A binder for this site on the DUF3781 domain-containing protein from Lactobacillaceae had to cover a patch of aliphatic and aromatic side chains while accommodating the acidic and basic residues around it. Burying such a patch is favorable, but stripping water from the neighboring charges is costly unless they find partners. All structures and effects on binding described here came from a structure prediction model, and are presumably sensible estimates rather than measurements.

The target sequence was: MPANPELLASIKNQVCYTDLVYQRVNKKLKVDFSRSEIEKLVQDILSDDQTTVEKQGKNYYVSGLAYSTRLTINSFNFRLIAADRL

The starting design, a 70-residue minibinder, was: MSLFERYMRELERMFREVVRKLPHPGLERIYFEKARRRLRRARGMGGEAEEAMREVMRKAREFFRRALAD

Here is the predicted structure of the unmutated complex.
């Protein structure tokens, strides 16, 4: 069960990206996606029924179980910080 | 069967194995669709098509190999 679907929807609408995060995501997930493919992956994770979110400190930690991927998103400015394999 | 058709079948076989063995293959599904698109594009590169298709397959084999090893 998604822990907080309203929060996930809010994050989905506000998530944003710095130029450096795309290469970091590719490196951490060991993929070679374009910027638009990374943004779509993030949107797909945030939209998935199996995805949960937890706020710890200044960050949201979004666990996209169906994608075996965790997103770290700053809770003040919604910048994607990292994507890691679960 | 053409080189393109052989490689497409290989991609499909690798992805089918992933779906069978991994409980949560969402990232691998995205990669698979991307790899199919890249292979189609590589086929259209004229005199460079075979080399381009081989490079697509080299990357895809490594990705799926790692996915199944973890």
């Amino acid at each position: 069960m998604p822990a907080n679907p309203e929060l996930l929807a809010s994050i989905k609408n506000q998530v944003c990206y710095t130029d450096l995060v795309y290469q970091r995501v590719n490196k951490k997930l060991k993929v070679d996606f374009s910027r638009s493919e990374i943004e779509k992956l993030v949107q797909d994770i945030l939209s998935d029924d199996q995805t949960t979110v937890e706020k710890q400190g200044k960050n949201y930690y979004v666990s996209g179980l169906a994608y075996s991927t965790r997103l770290t998103i700053n809770s003040f400015n919604f910048r994607l910080i990292a994507a890691d394999r679960l | 069967m053409s080189l393109f058709e052989r490689y497409m079948r290989e991609l499909e076989r690798m992805f089918r194995e992933v779906v069978r063995k991994l409980p949560h293959p969402g990232l691998e599904r995205i990669y698979f669709e991307k790899a199919r698109r890249r292979l189609r594009r590589a086929r259209g590169m004229g005199g460079e098509a075979e080399e381009a298709m081989r490079e697509v397959m080299r990357k895809a084999r490594e990705f799926f190999r790692r996915a199944l090893a973890d």

The binder's second helix laid L27, I30 and Y31 against target F33 and its neighbors, with further contacts from the preceding loop and the third helix. Each variant was compared with the parent sequence, the best design up to that point.

The first mutation, K34I, replaced a second-helix lysine that lay against target D32, F33 and E37 and formed a salt bridge with that glutamate. The variant ranked higher and became the parent sequence. Isoleucine kept contact with target F33 and E37, and binder R38 picked up a salt bridge to E37. Binder H24 lost its packing against target L65 and A66, and binder G26 its backbone hydrogen bond to A66. A nonpolar side chain may have suited the edge of the phenylalanine better, with arginine taking over the charge pairing.

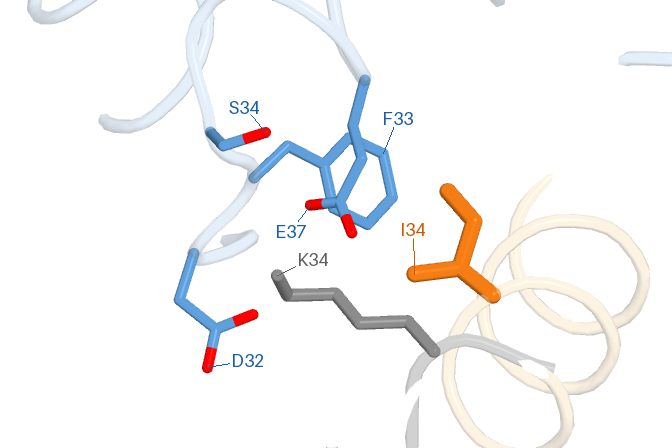
K34I is shown with target D32, F33, S34 and E37, the old side chain in gray, the new one in orange and the target residues in blue. Each close-up shows one of several predicted models, with close polar atoms joined by dashes; only those that persist from model to model count as bonds in the text.

G26T added a side chain near the start of the second helix, where the glycine backbone now hydrogen-bonded to target S68. The predicted effect was strongly negative. Threonine also bonded to S68, so the contacts alone did not explain the loss. Possibly the position needed the small size or backbone freedom of glycine, which a β-branched residue particularly lacks.

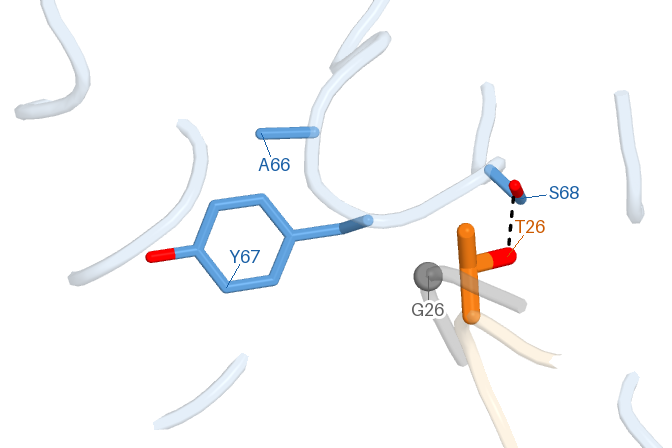
G26T is shown with target A66, Y67 and S68.

E28K reversed the charge of a second-helix glutamate that formed a salt bridge with target R85. By the model, this variant was less likely to bind. Lysine found no lasting partner on the target, and loss of the ion pair was the probable cause.

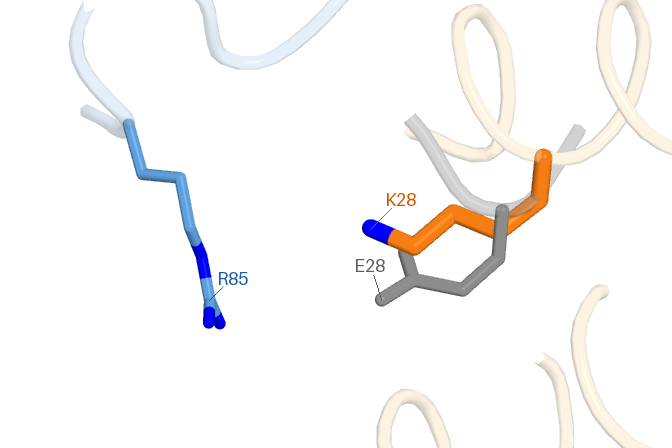
E28K is shown beside target R85.

E28R put arginine in place of the same partner of target R85. It ranked lower than the parent sequence. The new side chain sat close to R85, presumably turning an attraction into a repulsion.

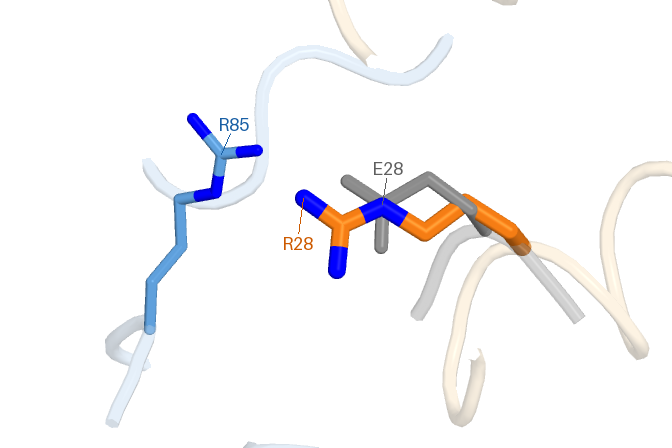
E28R is shown beside target R85.

L27A shortened a second-helix leucine that, in the parent sequence, rested against target L29 and V31. The model judged binding far less likely and could not place the binder with confidence. This suggested that the leucine was a hydrophobic anchor for which a methyl group could not substitute.

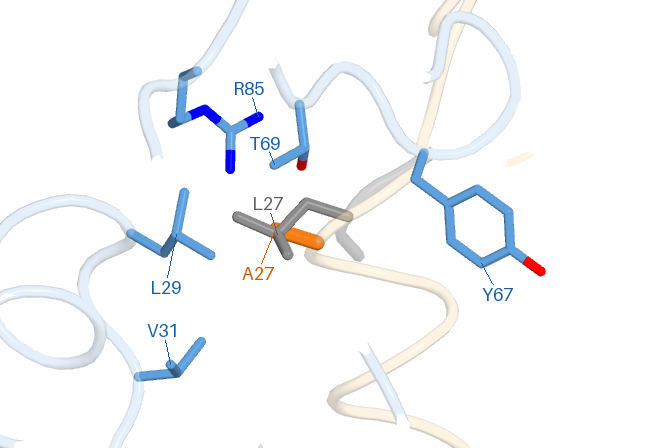
L27A is shown with target L29, V31, Y67, T69 and R85.

G26S exchanged the glycine whose backbone bonded to target S68 for a small polar residue. The variant ranked lower, though by less than G26T. Serine touched target Y67 and hydrogen-bonded to S68, but these contacts apparently did not repay the cost of fitting in a side chain.

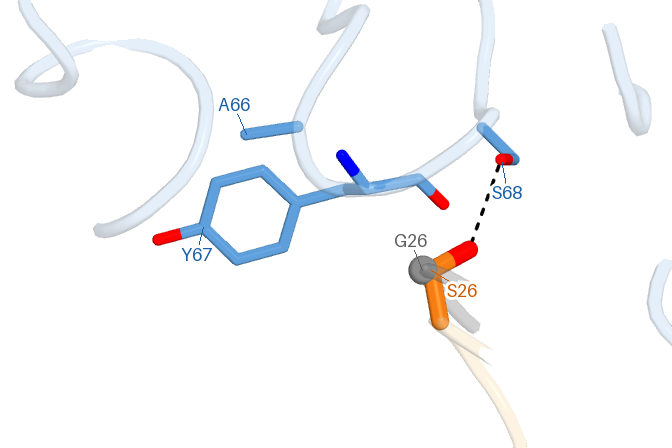
G26S is shown with target A66, Y67 and S68.

E28D kept the negative charge paired with target R85 but shortened the side chain by one methylene group. Its predicted effect was negative. Aspartate only grazed the arginine, which implied that reach mattered here as well as charge.

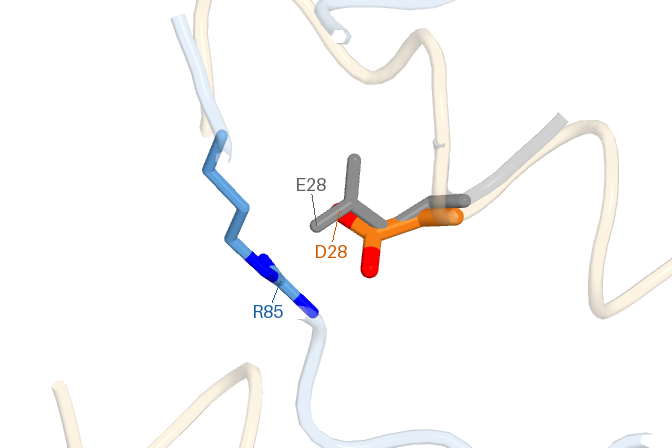
E28D is shown beside target R85.

With G26Y, a large aromatic residue replaced the glycine bonded to target S68. Binding became less likely, according to the model. Tyrosine lay against target A66, and the bond to S68 was absent. The added surface seemingly could not make up for the close backbone approach that glycine allowed.

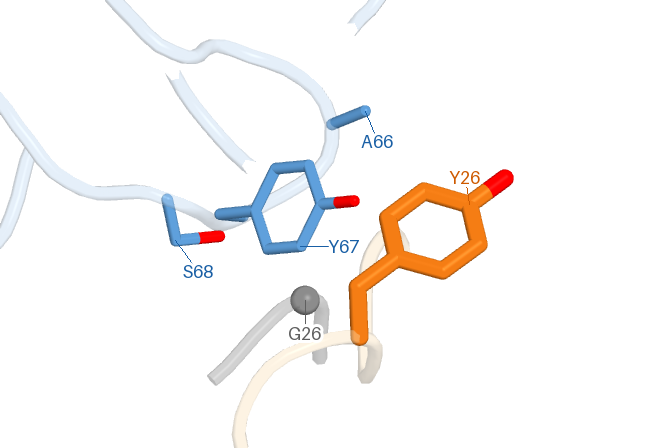
G26Y is shown with target A66, Y67 and S68.

G26H placed a smaller, more polar ring at the same backbone contact with target S68. This variant ranked below the parent sequence. Histidine packed against target A66 and Y67 without keeping the hydrogen bond. Side chains of quite different size and polarity had thus fallen short, consistent with a preference for glycine itself.

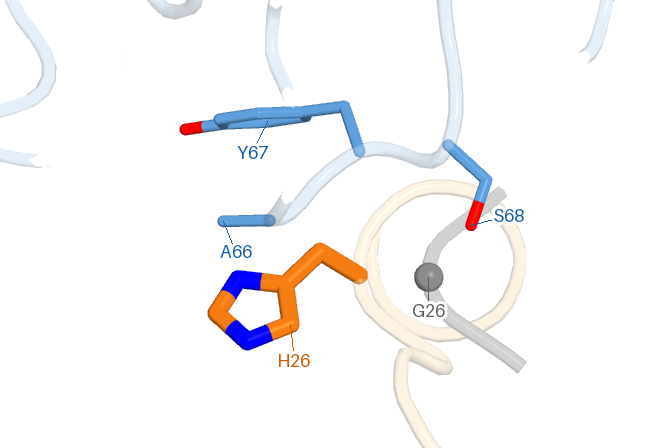
G26H is shown with target A66, Y67 and S68.

L27R introduced a long, charged side chain where leucine met target L29 and V31. The predicted effect was large and negative, and no reliable arrangement of the complex emerged. A guanidinium group would probably be costly to bury among these nonpolar residues, especially with target R85 nearby.

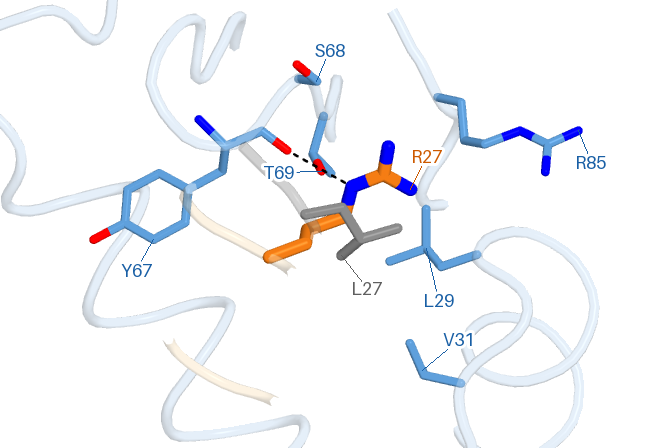
L27R is shown with target L29, V31, Y67, S68, T69 and R85.

H24P altered the loop before the second helix, where the histidine backbone hydrogen-bonded to target S68 and R85. The ranking was essentially unchanged, and the parent sequence was retained. Proline made no persistent contact with the target. Either those bonds contributed little, or a stiffer loop offset their loss.

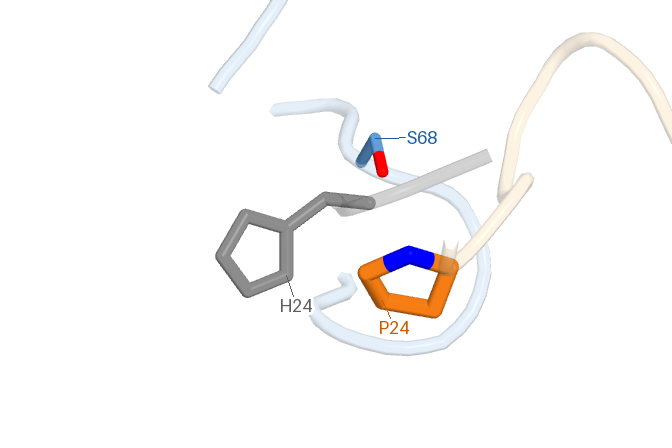
H24P is shown beside target S68.

In the third helix, K59Y replaced a lysine that only brushed target D32 in the parent sequence. The model rated the variant less likely to bind. Tyrosine was similarly marginal against D32, although binder R37 gained a salt bridge with target E37. Removing a positive charge near the aspartate may have mattered, but the contacts gave no clear explanation.

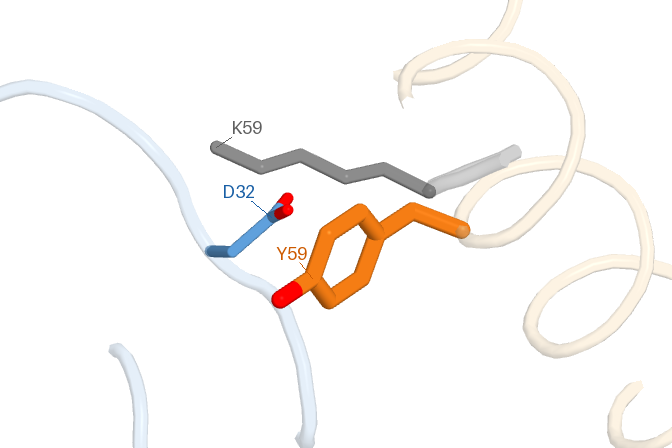
K59Y is shown beside target D32.

D70Q neutralized the side chain of the binder's C-terminal residue, which had no stable contact with the target. The predicted effect was positive, and the mutation joined K34I in the parent sequence. Glutamine made no stable contact either, so the gain had no direct explanation at the interface. A change in overall charge or in the behavior of the helix end was conceivable.

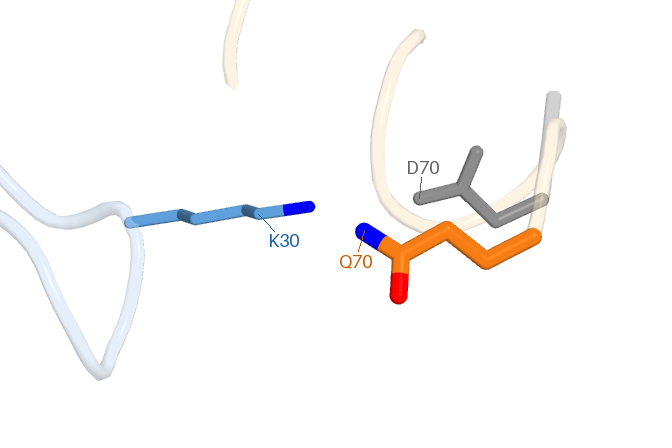
D70Q is shown with target K30.

L27K substituted lysine for the leucine that packed against target L29 and V31 and now also shared a backbone hydrogen bond with target Y67. The variant ranked far lower, and the position of the binder became uncertain. Together with the alanine and arginine variants, this pointed to a need for both bulk and nonpolar character.

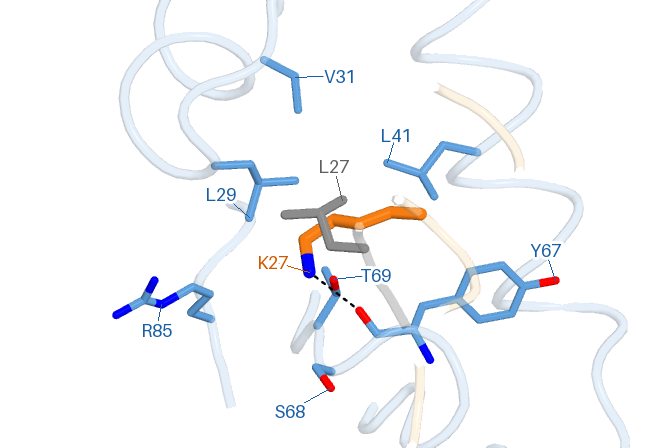
L27K is shown with target L29, V31, L41, Y67, S68, T69 and R85.

A69S added a hydroxyl group at the end of the third helix, where alanine did not consistently touch the target. Binding was about as likely as before, by the model, and the mutation was not carried forward. Serine likewise stayed out of contact, which probably accounted for the neutral result.

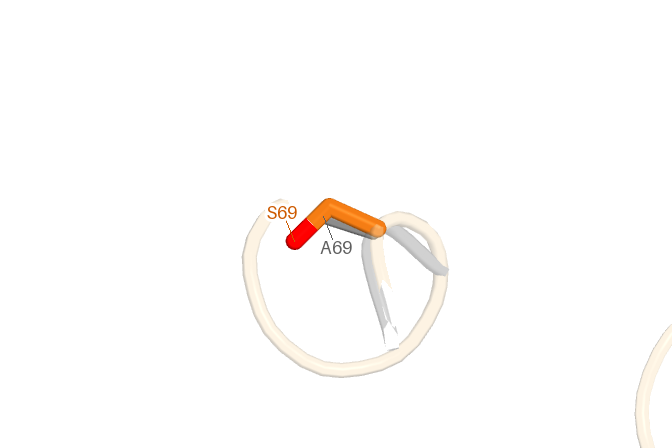
A69S is shown alone, with no target residue near enough to be drawn.

R38E reversed the charge of a second-helix arginine that formed salt bridges with target D32 and E37 and hydrogen-bonded to the D32 backbone. The variant ranked higher and became the parent sequence. The local contacts did not explain this, since glutamate gave up those interactions and sat near the like charge of target E37. Further away, binder H24 regained its packing on target L65 and A66, and binder G26 its backbone bond to A66. Meanwhile, the backbone bonds from binder H24, G26 and L27 to target R85, S68 and Y67, respectively, were lost. Releasing the arginine may have let the other end of the helix settle more favorably.

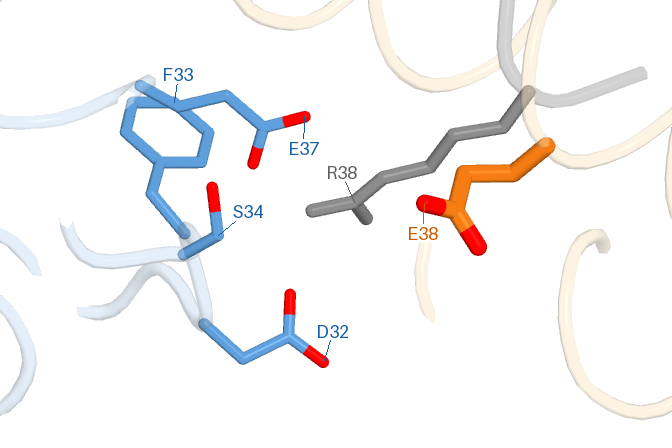
R38E is shown with target D32, F33, S34 and E37.

The best design overall carried K34I, D70Q and R38E. It ranked far higher than the starting design, and its interface was predicted with confidence.

Its sequence was: MSLFERYMRELERMFREVVRKLPHPGLERIYFEIARRELRRARGMGGEAEEAMREVMRKAREFFRRALAQ

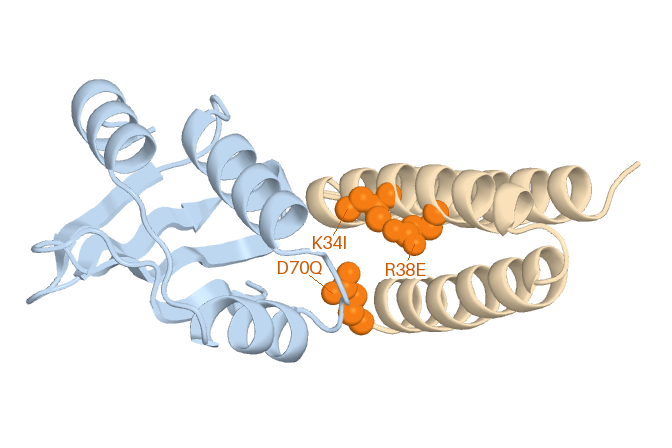
The whole final complex is shown with the target in pale blue, the binder in pale orange and the side chains that differ from the start as orange spheres.

Taken together, the predictions favored a binder with a nonpolar helical face centered on target F33. Binder L27, which met target F33, L41 and R85 in the final complex, needed a bulky hydrophobic side chain, and isoleucine was preferred to lysine at binder position 34. Binder I30, Y31 and F63 extended the packing over target V31, F33 and Y67, although they were never varied. The model also favored glycine at binder position 26, close to the target backbone, and at position 28 an acid long enough to reach target R85. At the binder's periphery, it preferred lysine to tyrosine at 59, glutamate to arginine at 38 and glutamine to aspartate at 70, so not every modelled salt bridge was worth keeping. The changes to avoid were shrinking or charging L27, adding a side chain at G26, and shortening E28 or reversing its charge.